A tyrosine in a surface loop of the target, a NUDIX hydrolase from Chloroflexota, lies at the heart of the site that this nanobody covers. All structures and binding outcomes here are computed predictions, and none has been measured in an assay.

Target: MNQQTSPPDTPITLENVSVDVVIFTLRSRDLQVCLVRRDCAPFKDDWALPGGGVRVDEPLERAALRILHAKTGVRDLYLQQLFTFGDPGRDPRRRVISVTYFALISSERIATNHLDGDSETVGWHSVYALPRLAFDHAEIIQYALVRLRNKIQYSAAAFELMPEEFTLRELHDAYMVILNDYTLDKANFRKKIREANILEPASGYRETGGRPARLYRFRRDAQPEIKARRFFP

Starting nanobody: EVQLVESGGGLVQPGGSLTLSCAASGFIFRYYHMAWYRQAPGKKRELVAGINPGGYTTYMDSVKGRFTISRDNAKNSVYLQMNSLRAEDTAVYYCATLLVNKYTFLQVWGQGTLVTVSS

Co-folded model of the target and the binder:
């Protein structure tokens, strides 16, 4: 037993386990991830996913939430464990296993928390035009994007990236951006979304430069995971 | 086969301007994000500017206000207008796209075009 002294201010972390979080948002008609620029070796000046060590008294999900809150200022976000990346050589310093997560945040919530501006060391980057990334983080982002694409085809997960109320055009645009599929037919999309029965009309309209468009929201009784039937081909 | 061919590089004085062009073939150009990267001697390749299919643009901080990326979907081309050039802009510039299907990423690069900014 140590002598009765105050614990150090710096928490003790596990040496061989880290958490990295892929934080997605839809912004500027683009699918973006939050990245942090490294200020030290290895991979100095490369961008990296937000991440860090797991504290000895901290469950894995709490570590992910701590990192997510530090970058977004928000606590109640969609968060899901993604995959474990454990290649022996992935960190040139020592053996490090990363338990990864992905999170979804709407651009409204980013703006509300004053995180919509880029800085020299933190910024939002297109998943389709990524900067140079540290470690295996490009592979982690790719894995997360595949997971996201699957979720929006089988569930209402897209609502985590949408504003609270939106038009069908805005939702169609979001699907095209996330799937990277600009051949997604508008009329067929609207038919399939109505058949999925995950939306309800809201009372308002959005000005569009032409006739106003009706607003919708996701139904509160829509299941987060809809059964295995695909929404789209 | 997928090809990206850059042109327009050359020697230019500080404060000068150049327009880089990239001709794309072998894929449906209008559906894909396009980007310019650059690599200075002895340095790592870095993203300079990007443009999505809808025409929305992003820029690295050091080039904002000086460089403009644009695209012409009818000509399958992407451009980089570089103004107020500085010595630190000296690099090989690469046109790039990320061809994405449901389960794969394929980063495609051009051969590059050299820009030298020198007195």
């Amino acid at each position: 037993m140590n002598q009765q002294t105050s614990p150090p201010d710096t928490p003790i972390t596990l040496e061989n386990v880290s958490v990295d979080v892929v934080i997605f948002t839809l912004r500027s008609r683009d699918l973006q991830v939050c990245l942090v620029r490294r200020d030290c070796a290895p991979f100095k000046d490369d961008w990296a996913l937000p991440g860090g060590g797991v504290r000895v008294d901290e469950p894995l999900e709490r570590a992910a939430l701590r990192i997510l809150h530090a970058k977004t200022g928000v606590r109640d976000l969609y968060l899901q464990q993604l995959f474990t990346f454990g290649d022996p050589g992935r960190d040139p310093r020592r053996r490090v296993i990363s338990v990864t997560y992905f999170a979804l945040i709407s651009s409204e919530r980013i703006a509300t928390n004053h995180l919509d501006g880029d800085s020299e060391t933190v910024g939002w980057h297109s998943v389709y035009a990524l900067p140079r990334l540290a470690f295996d983080h490009a592979e982690i982002i790719q894995y997360a994007l595949v997971r996201l694409r699957n979720k929006i085809q089988y569930s209402a997960a897209a609502f985590e990236l949408m504003p609270e109320e939106f038009t069908l055009r805005e939702l169609h645009d979001a699907y095209m951006v996330i799937l990277n599929d600009y051949t997604l037919d508008k009329a067929n999309f609207r038919k399939k979304i109505r058949e999925a029965n995950i939306l309800e009309p809201a009372s308002g309209y959005r000005e569009t430069g032409g006739r106003p468009a009706r607003l919708y929201r996701f139904r509160r009784d829509a299941q987060p995971e809809i059964k295995a039937r695909r929404f789209f081909p | 086969e997928v090809q990206l061919v850059e042109s327009g590089g050359g020697l230019v004085q500080p404060g000068g301007s150049l327009t880089l062009s990239c001709a794309a073939s072998g894929f449906i150009f209008r559906y894909y994000h396009m980007a310019w990267y650059r690599q200075a001697p002895g340095k790592k390749r870095e993203l300079v500017a990007g443009i999505n299919p809808g025409g929305y643009t992003t820029y690295m901080d050091s080039v904002k206000g000086r460089f403009t990326i644009s695209r012409d979907n009818a000509k399958n081309s992407v451009y980089l207008q570089m103004n107020s050039l500085r010595a630190e802009d000296t690099a090989v510039y690469y046109c790039a796209t990320l061809l994405v299907n449901k389960y794969t990423f394929l980063q495609v690069w051009g051969q590059g075009t050299l820009v030298t900014v020198s007195s």

Numbering is sequential along each chain, not by an antibody scheme. That tyrosine is target Tyr128, met by binder His33 in CDR1 and Leu98 in CDR3. Around it, binder Tyr31 and Pro53 rest against target Tyr182, binder Asn52 and Tyr56 engage target Arg29, and binder Phe105 meets target Gln142 on a helix. Each variant is compared with its parent, the best design so far.

## Variant 1

With H33Y+P53V+L98Q+T104S in place, the nanobody is predicted to bind far worse. It has no reliable pose, so its new contacts are unknown. Both partners of target Tyr128 change, as does one of Tyr182, and no single substitution can be blamed. The parent stays.

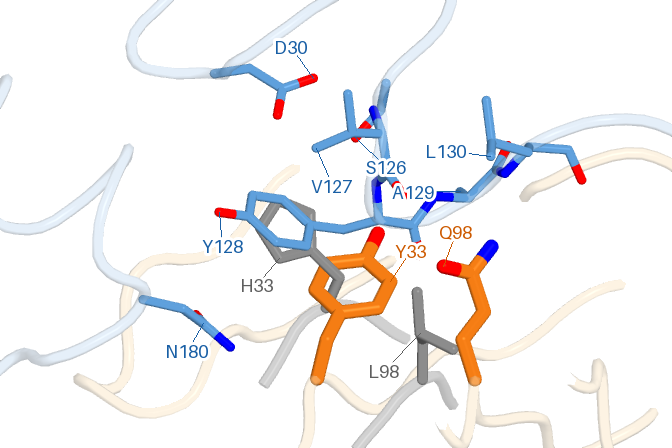
H33Y and L98Q beside target Tyr128, with old side chains gray, new ones orange and target residues blue. Dashes in these pictures mark polar contacts in a single prediction; the description keeps to bonds found in a majority of the models.

## Variant 2

Summed up briefly, the prediction for Y31L+N52Y+V100W+K102D is far worse. The set replaces the binder ring lying on target Tyr182 and Thr183, and the asparagine hydrogen-bonded to target Arg29's backbone. Either loss could matter, but no dependable pose emerges, and the set is dropped.

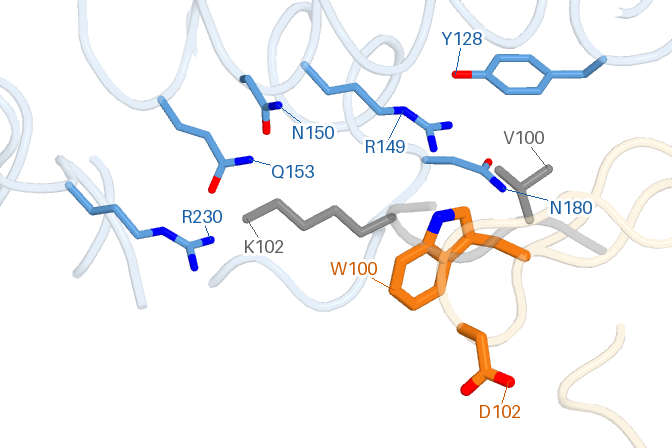
V100W and K102D, laid onto the parent's pose, near target Arg149 and Asn180.

## Variant 3

The predicted interface for L98Y is likely worse than the parent's. Binder Leu98 sits against target Tyr128, and a larger, more rigid ring may not fit that space. This is an inference, since the variant cannot be placed confidently. Leucine stays.

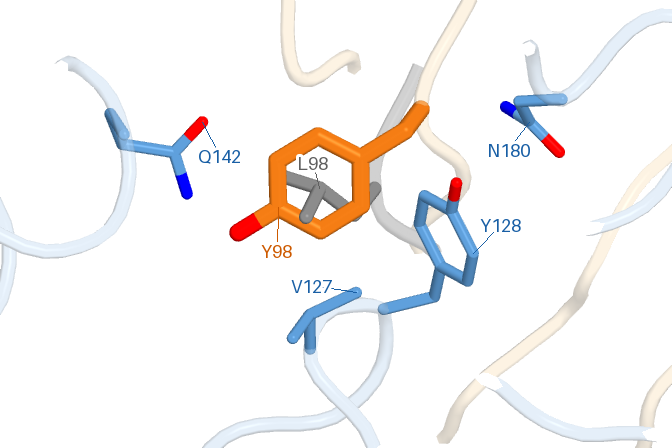
L98Y beside target Val127 and Tyr128.

## Variant 4

Carrying Y31N+T57A+L98Q+V100I, the binder is expected to bind worse. Polar amides replace side chains that cover target Tyr182 and Tyr128, plausibly giving up hydrophobic contact. The pose is uncertain and the effects cannot be separated. The parent is kept.

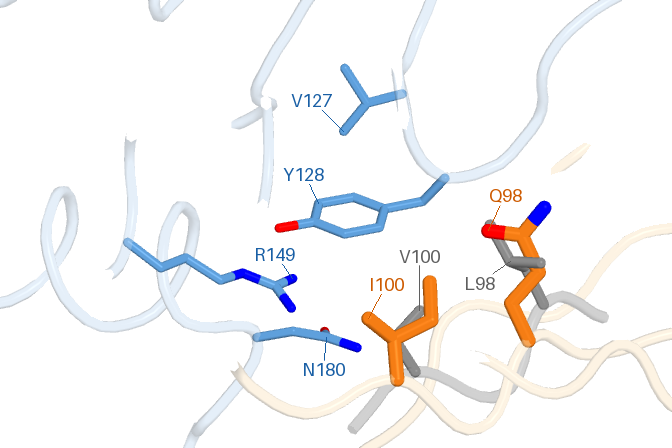
V100I and L98Q near target Tyr128, Arg149 and Asn180.

## Variant 5

In a word, the prediction for P53F is worse. In CDR2, binder Pro53 sets a compact ring against target Tyr182 and restricts its own backbone. Phenylalanine may crowd the contact or loosen the loop, though no trustworthy pose shows which. Proline remains.

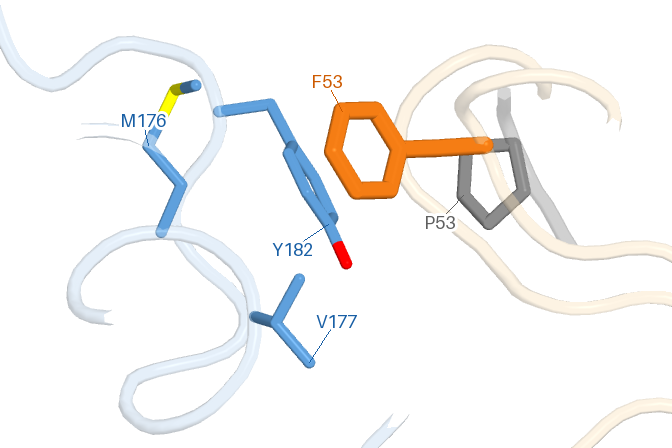
P53F near target Met176, Val177 and Tyr182.

## Variant 6

For Y31N+H33Y+P53V+L98Q, the modelled interface is likely far worse than the parent's. Every replaced residue touches target Tyr128 or Tyr182, so both patches may be disturbed together. The binder finds no clear placement, and nothing carries forward.

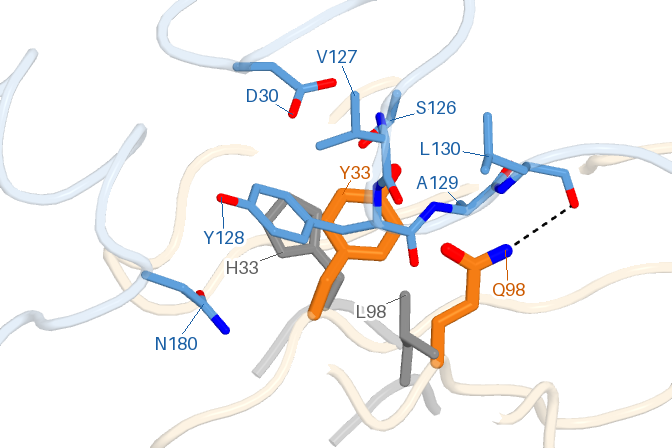
H33Y and L98Q around target Asp30 and Tyr128.

## Variant 7

With H33P in place, the binder is predicted to bind better. Proline lies against target Tyr128 just as histidine does, so the contacts alone do not explain the gain. Proline rings often sit well on aromatic faces and can stiffen a loop, either of which might help. This variant becomes the parent.

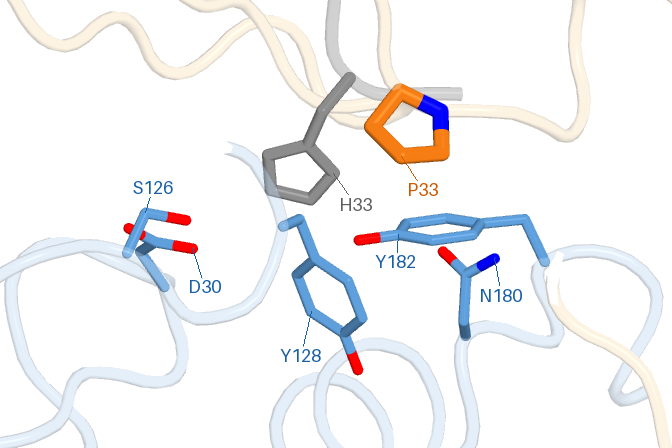
H33P beside target Tyr128 and Asp30.

## Variant 8

The computed verdict on Y31N+P33Y+N52L+P53V is far worse. Two binder prolines that rest on target tyrosines are gone, and leucine lacks the amide with which binder Asn52 can bond to target Arg29's backbone. Without a credible pose these remain candidate causes. The parent stands.

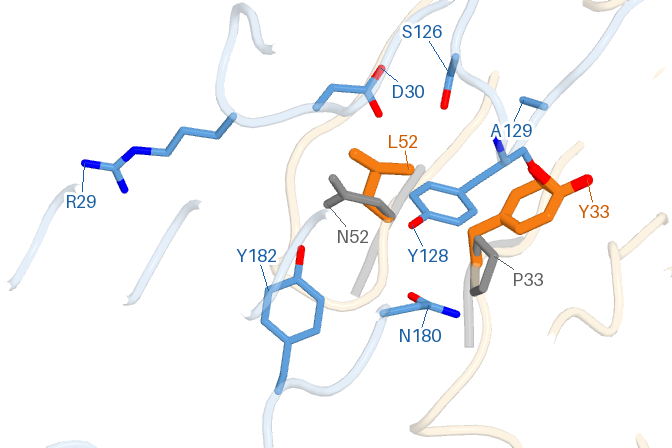
N52L and P33Y near target Arg29, Asp30 and Tyr128.

## Variant 9

The interface predicted for G50M+N52I+P53K+L98M is likely far worse than the parent's. Binder Gly50 only grazes target Ala129, yet there may be no room for methionine. The parent's partners for target Arg29, Tyr182 and Tyr128 also change, and the pose is unresolved. The set is dropped.

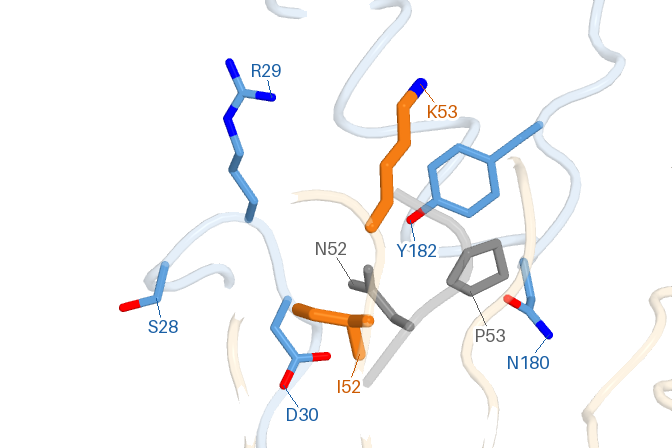
N52I and P53K near target Arg29 and Tyr182.

## Variant 10

With Y32N+P33H+Y103D+F105P, predicted binding is far worse. Binder Tyr32 and Tyr103 hardly reach the target, whereas Phe105 covers target Gln142 and Leu145. Proline there removes an aromatic surface and may bend CDR3, but no firm pose confirms this. The parent is unchanged.

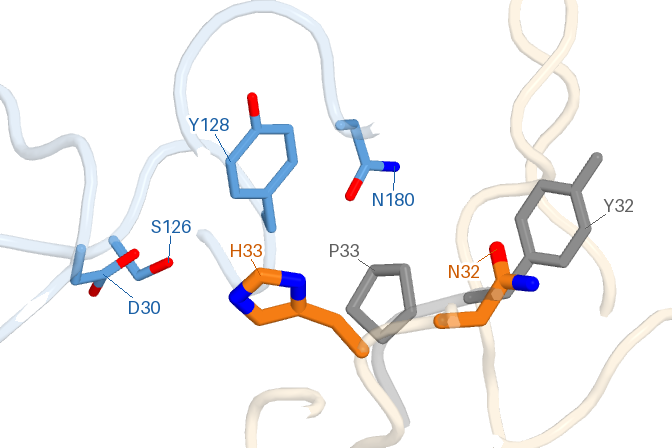
P33H and Y32N near target Tyr128 and Asn180.

## Variant 11

Put briefly, the prediction for Y32Q+P33H+T58S+Y103D is far better. Binder His33 returns to target Tyr128 and now hydrogen-bonds to target Asp30. The other new side chains do little directly: Gln32 brushes target Asn180, Asp103 brushes target Val146, and Ser58 makes no lasting contact.

Elsewhere, binder Tyr31 regains target Tyr182, binder Lys102 forms a backbone hydrogen bond with target Arg149, and binder Phe105 extends onto target Val146. The loops may be settling more snugly, though no single substitution earns the credit. P33H and Y103D also appear in variant 10, so the accompanying changes matter. All four carry forward into the new parent.

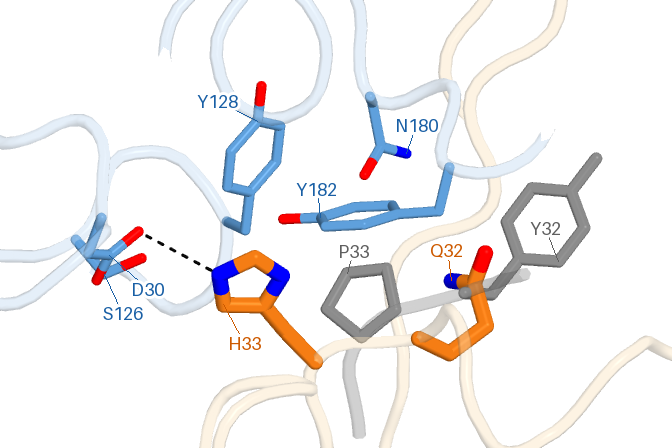
P33H and Y32Q near target Asp30, Tyr128 and Asn180.

## Variant 12

The computed interface for I28T+Y31N+L98Q+D103F is likely far worse than the parent's. Binder Ile28 and Asp103 make little or no contact, so suspicion falls on lost packing against target Tyr182 and Tyr128. The pose is too uncertain to check, and the parent stays.

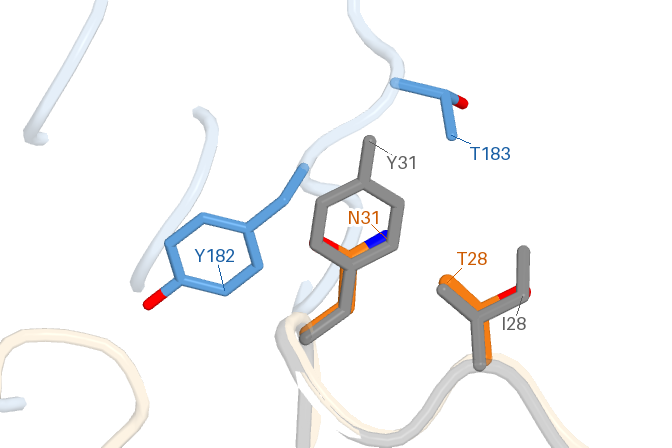
Y31N and I28T, shown with target Tyr182 and Thr183.

## Variant 13

With P53I+Y56Q+K102R+F105N in place, the binder is expected to bind far worse. Binder Ile53 still touches target Tyr182, but Gln56 keeps only target Ser28, losing Arg29. Binder Asn105 trades packing on the helix for hydrogen bonds to target Gln142 and Arg149. Binder Arg102 loses the backbone bond to target Arg149 and forms a salt bridge with Asp181, but approaches the like charge of target Arg230.

Further polar contacts appear elsewhere, while binder His33 and Asn52 lose their bonds to target Asp30 and Arg29. The new interactions apparently do not repay the losses, perhaps because polar groups must shed water to pair. The parent is kept.

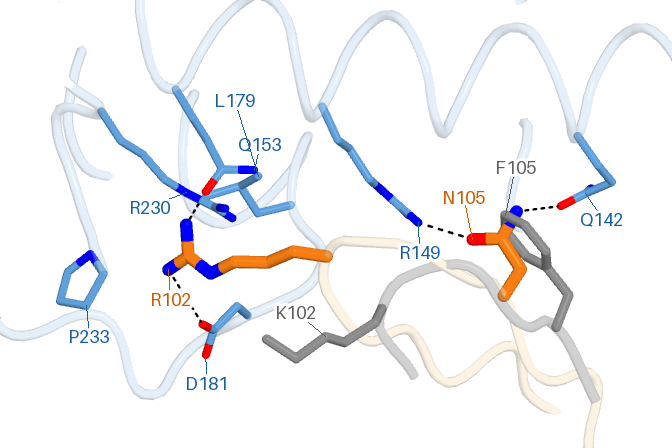
K102R and F105N among target Gln142, Arg149, Asp181 and Arg230.

## Variant 14

One word covers the prediction for K102W: worse. The tryptophan in CDR3 keeps the backbone hydrogen bond and spreads over target Arg149, Asn150, Gln153, Leu179 and Arg230. These added contacts do not explain the decline, although covering a mostly polar patch with a large ring may carry a cost. Lysine stays.

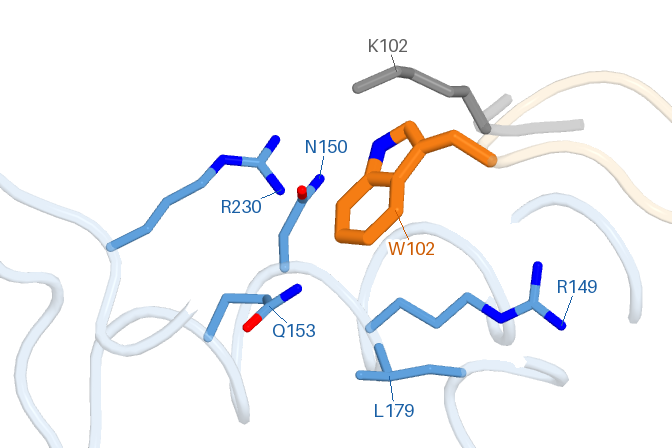
K102W beside target Arg149, Gln153 and Arg230.

## Variant 15

The modelled interface for Y56K is likely far worse than the parent's. Binder Tyr56 in CDR2 lies against target Ser28 and Arg29, whereas lysine reaches only Ser28. Binder Lys102 also loses its backbone bond to target Arg149. An aromatic ring plausibly suits the arginine better than a flexible chain of like charge, and glutamine loses the same contact in variant 13. Tyrosine is retained.

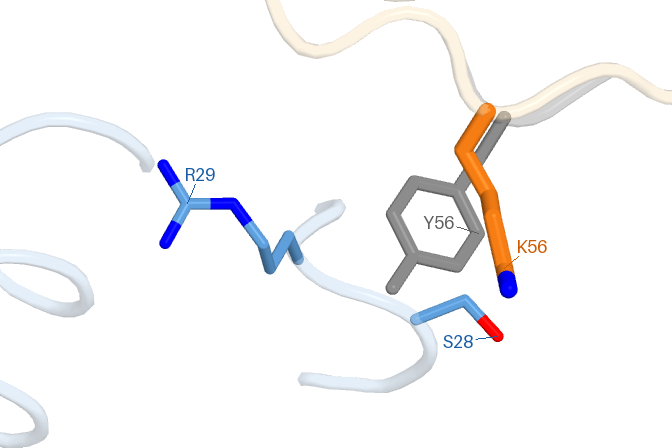
Y56K beside target Ser28 and Arg29.

## Variant 16

Carrying Y56L+V100F+D103W+F105T, the binder is predicted to bind far worse. It loses the rings facing target Arg29 and the Gln142 helix, and gains bulk at two positions of marginal contact. No convincing pose separates these effects, and the parent stands.

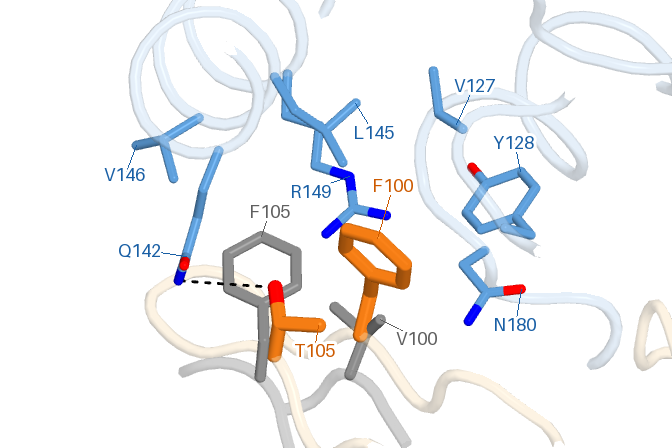
V100F and F105T near target Gln142, Leu145, Val146 and Arg149.

## What the target wants

The best design is variant 11, which differs from the start by Y32Q+T58S+Y103D. It is predicted to bind far better than the start, with moderate confidence in the modelled interface.

Final nanobody: EVQLVESGGGLVQPGGSLTLSCAASGFIFRYQHMAWYRQAPGKKRELVAGINPGGYTSYMDSVKGRFTISRDNAKNSVYLQMNSLRAEDTAVYYCATLLVNKDTFLQVWGQGTLVTVSS

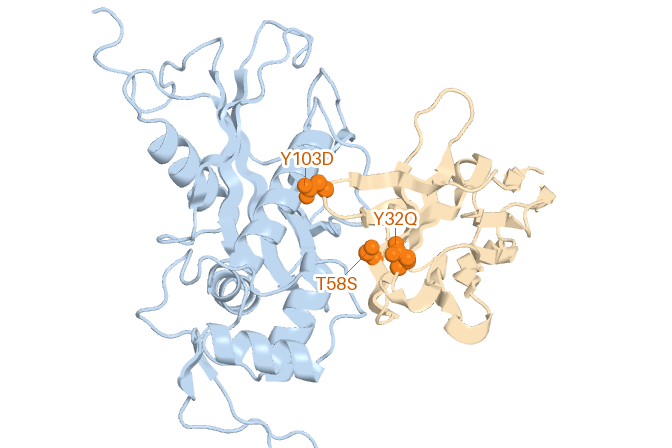
The whole final complex, with the target pale blue, the binder pale orange and side chains that differ from the start as orange spheres.

The predictions favor close packing on two target tyrosines. Tyr128 takes the aliphatic binder Leu98 and a compact ring at position 33: proline does better in the starting background, while histidine also reaches target Asp30 in the final one. Target Tyr182 takes the aromatic binder Tyr31 and the small, rigid Pro53.

On the flanks, they favor the amide of binder Asn52 and the ring of Tyr56 against target Ser28 and Arg29, and the hydrophobic binder Phe105 against target Gln142, Leu145 and Val146. Hydrogen bonds involving backbone link binder Lys102 to target Arg149 and framework Tyr37 to target Leu130. Framework Leu47 and Lys44 add packing, though neither they nor Tyr37 are varied. Binder Gln32, Ser58 and Asp103 are favored as a group alongside His33.

The predictions argue against large aromatics at binder positions 53, 98 and 102, and against lysine at 56. Replacing binder Tyr31, Asn52 or Phe105 also looks risky, although that evidence comes only from combined substitutions. Extra contacts alone do not ensure better predicted binding.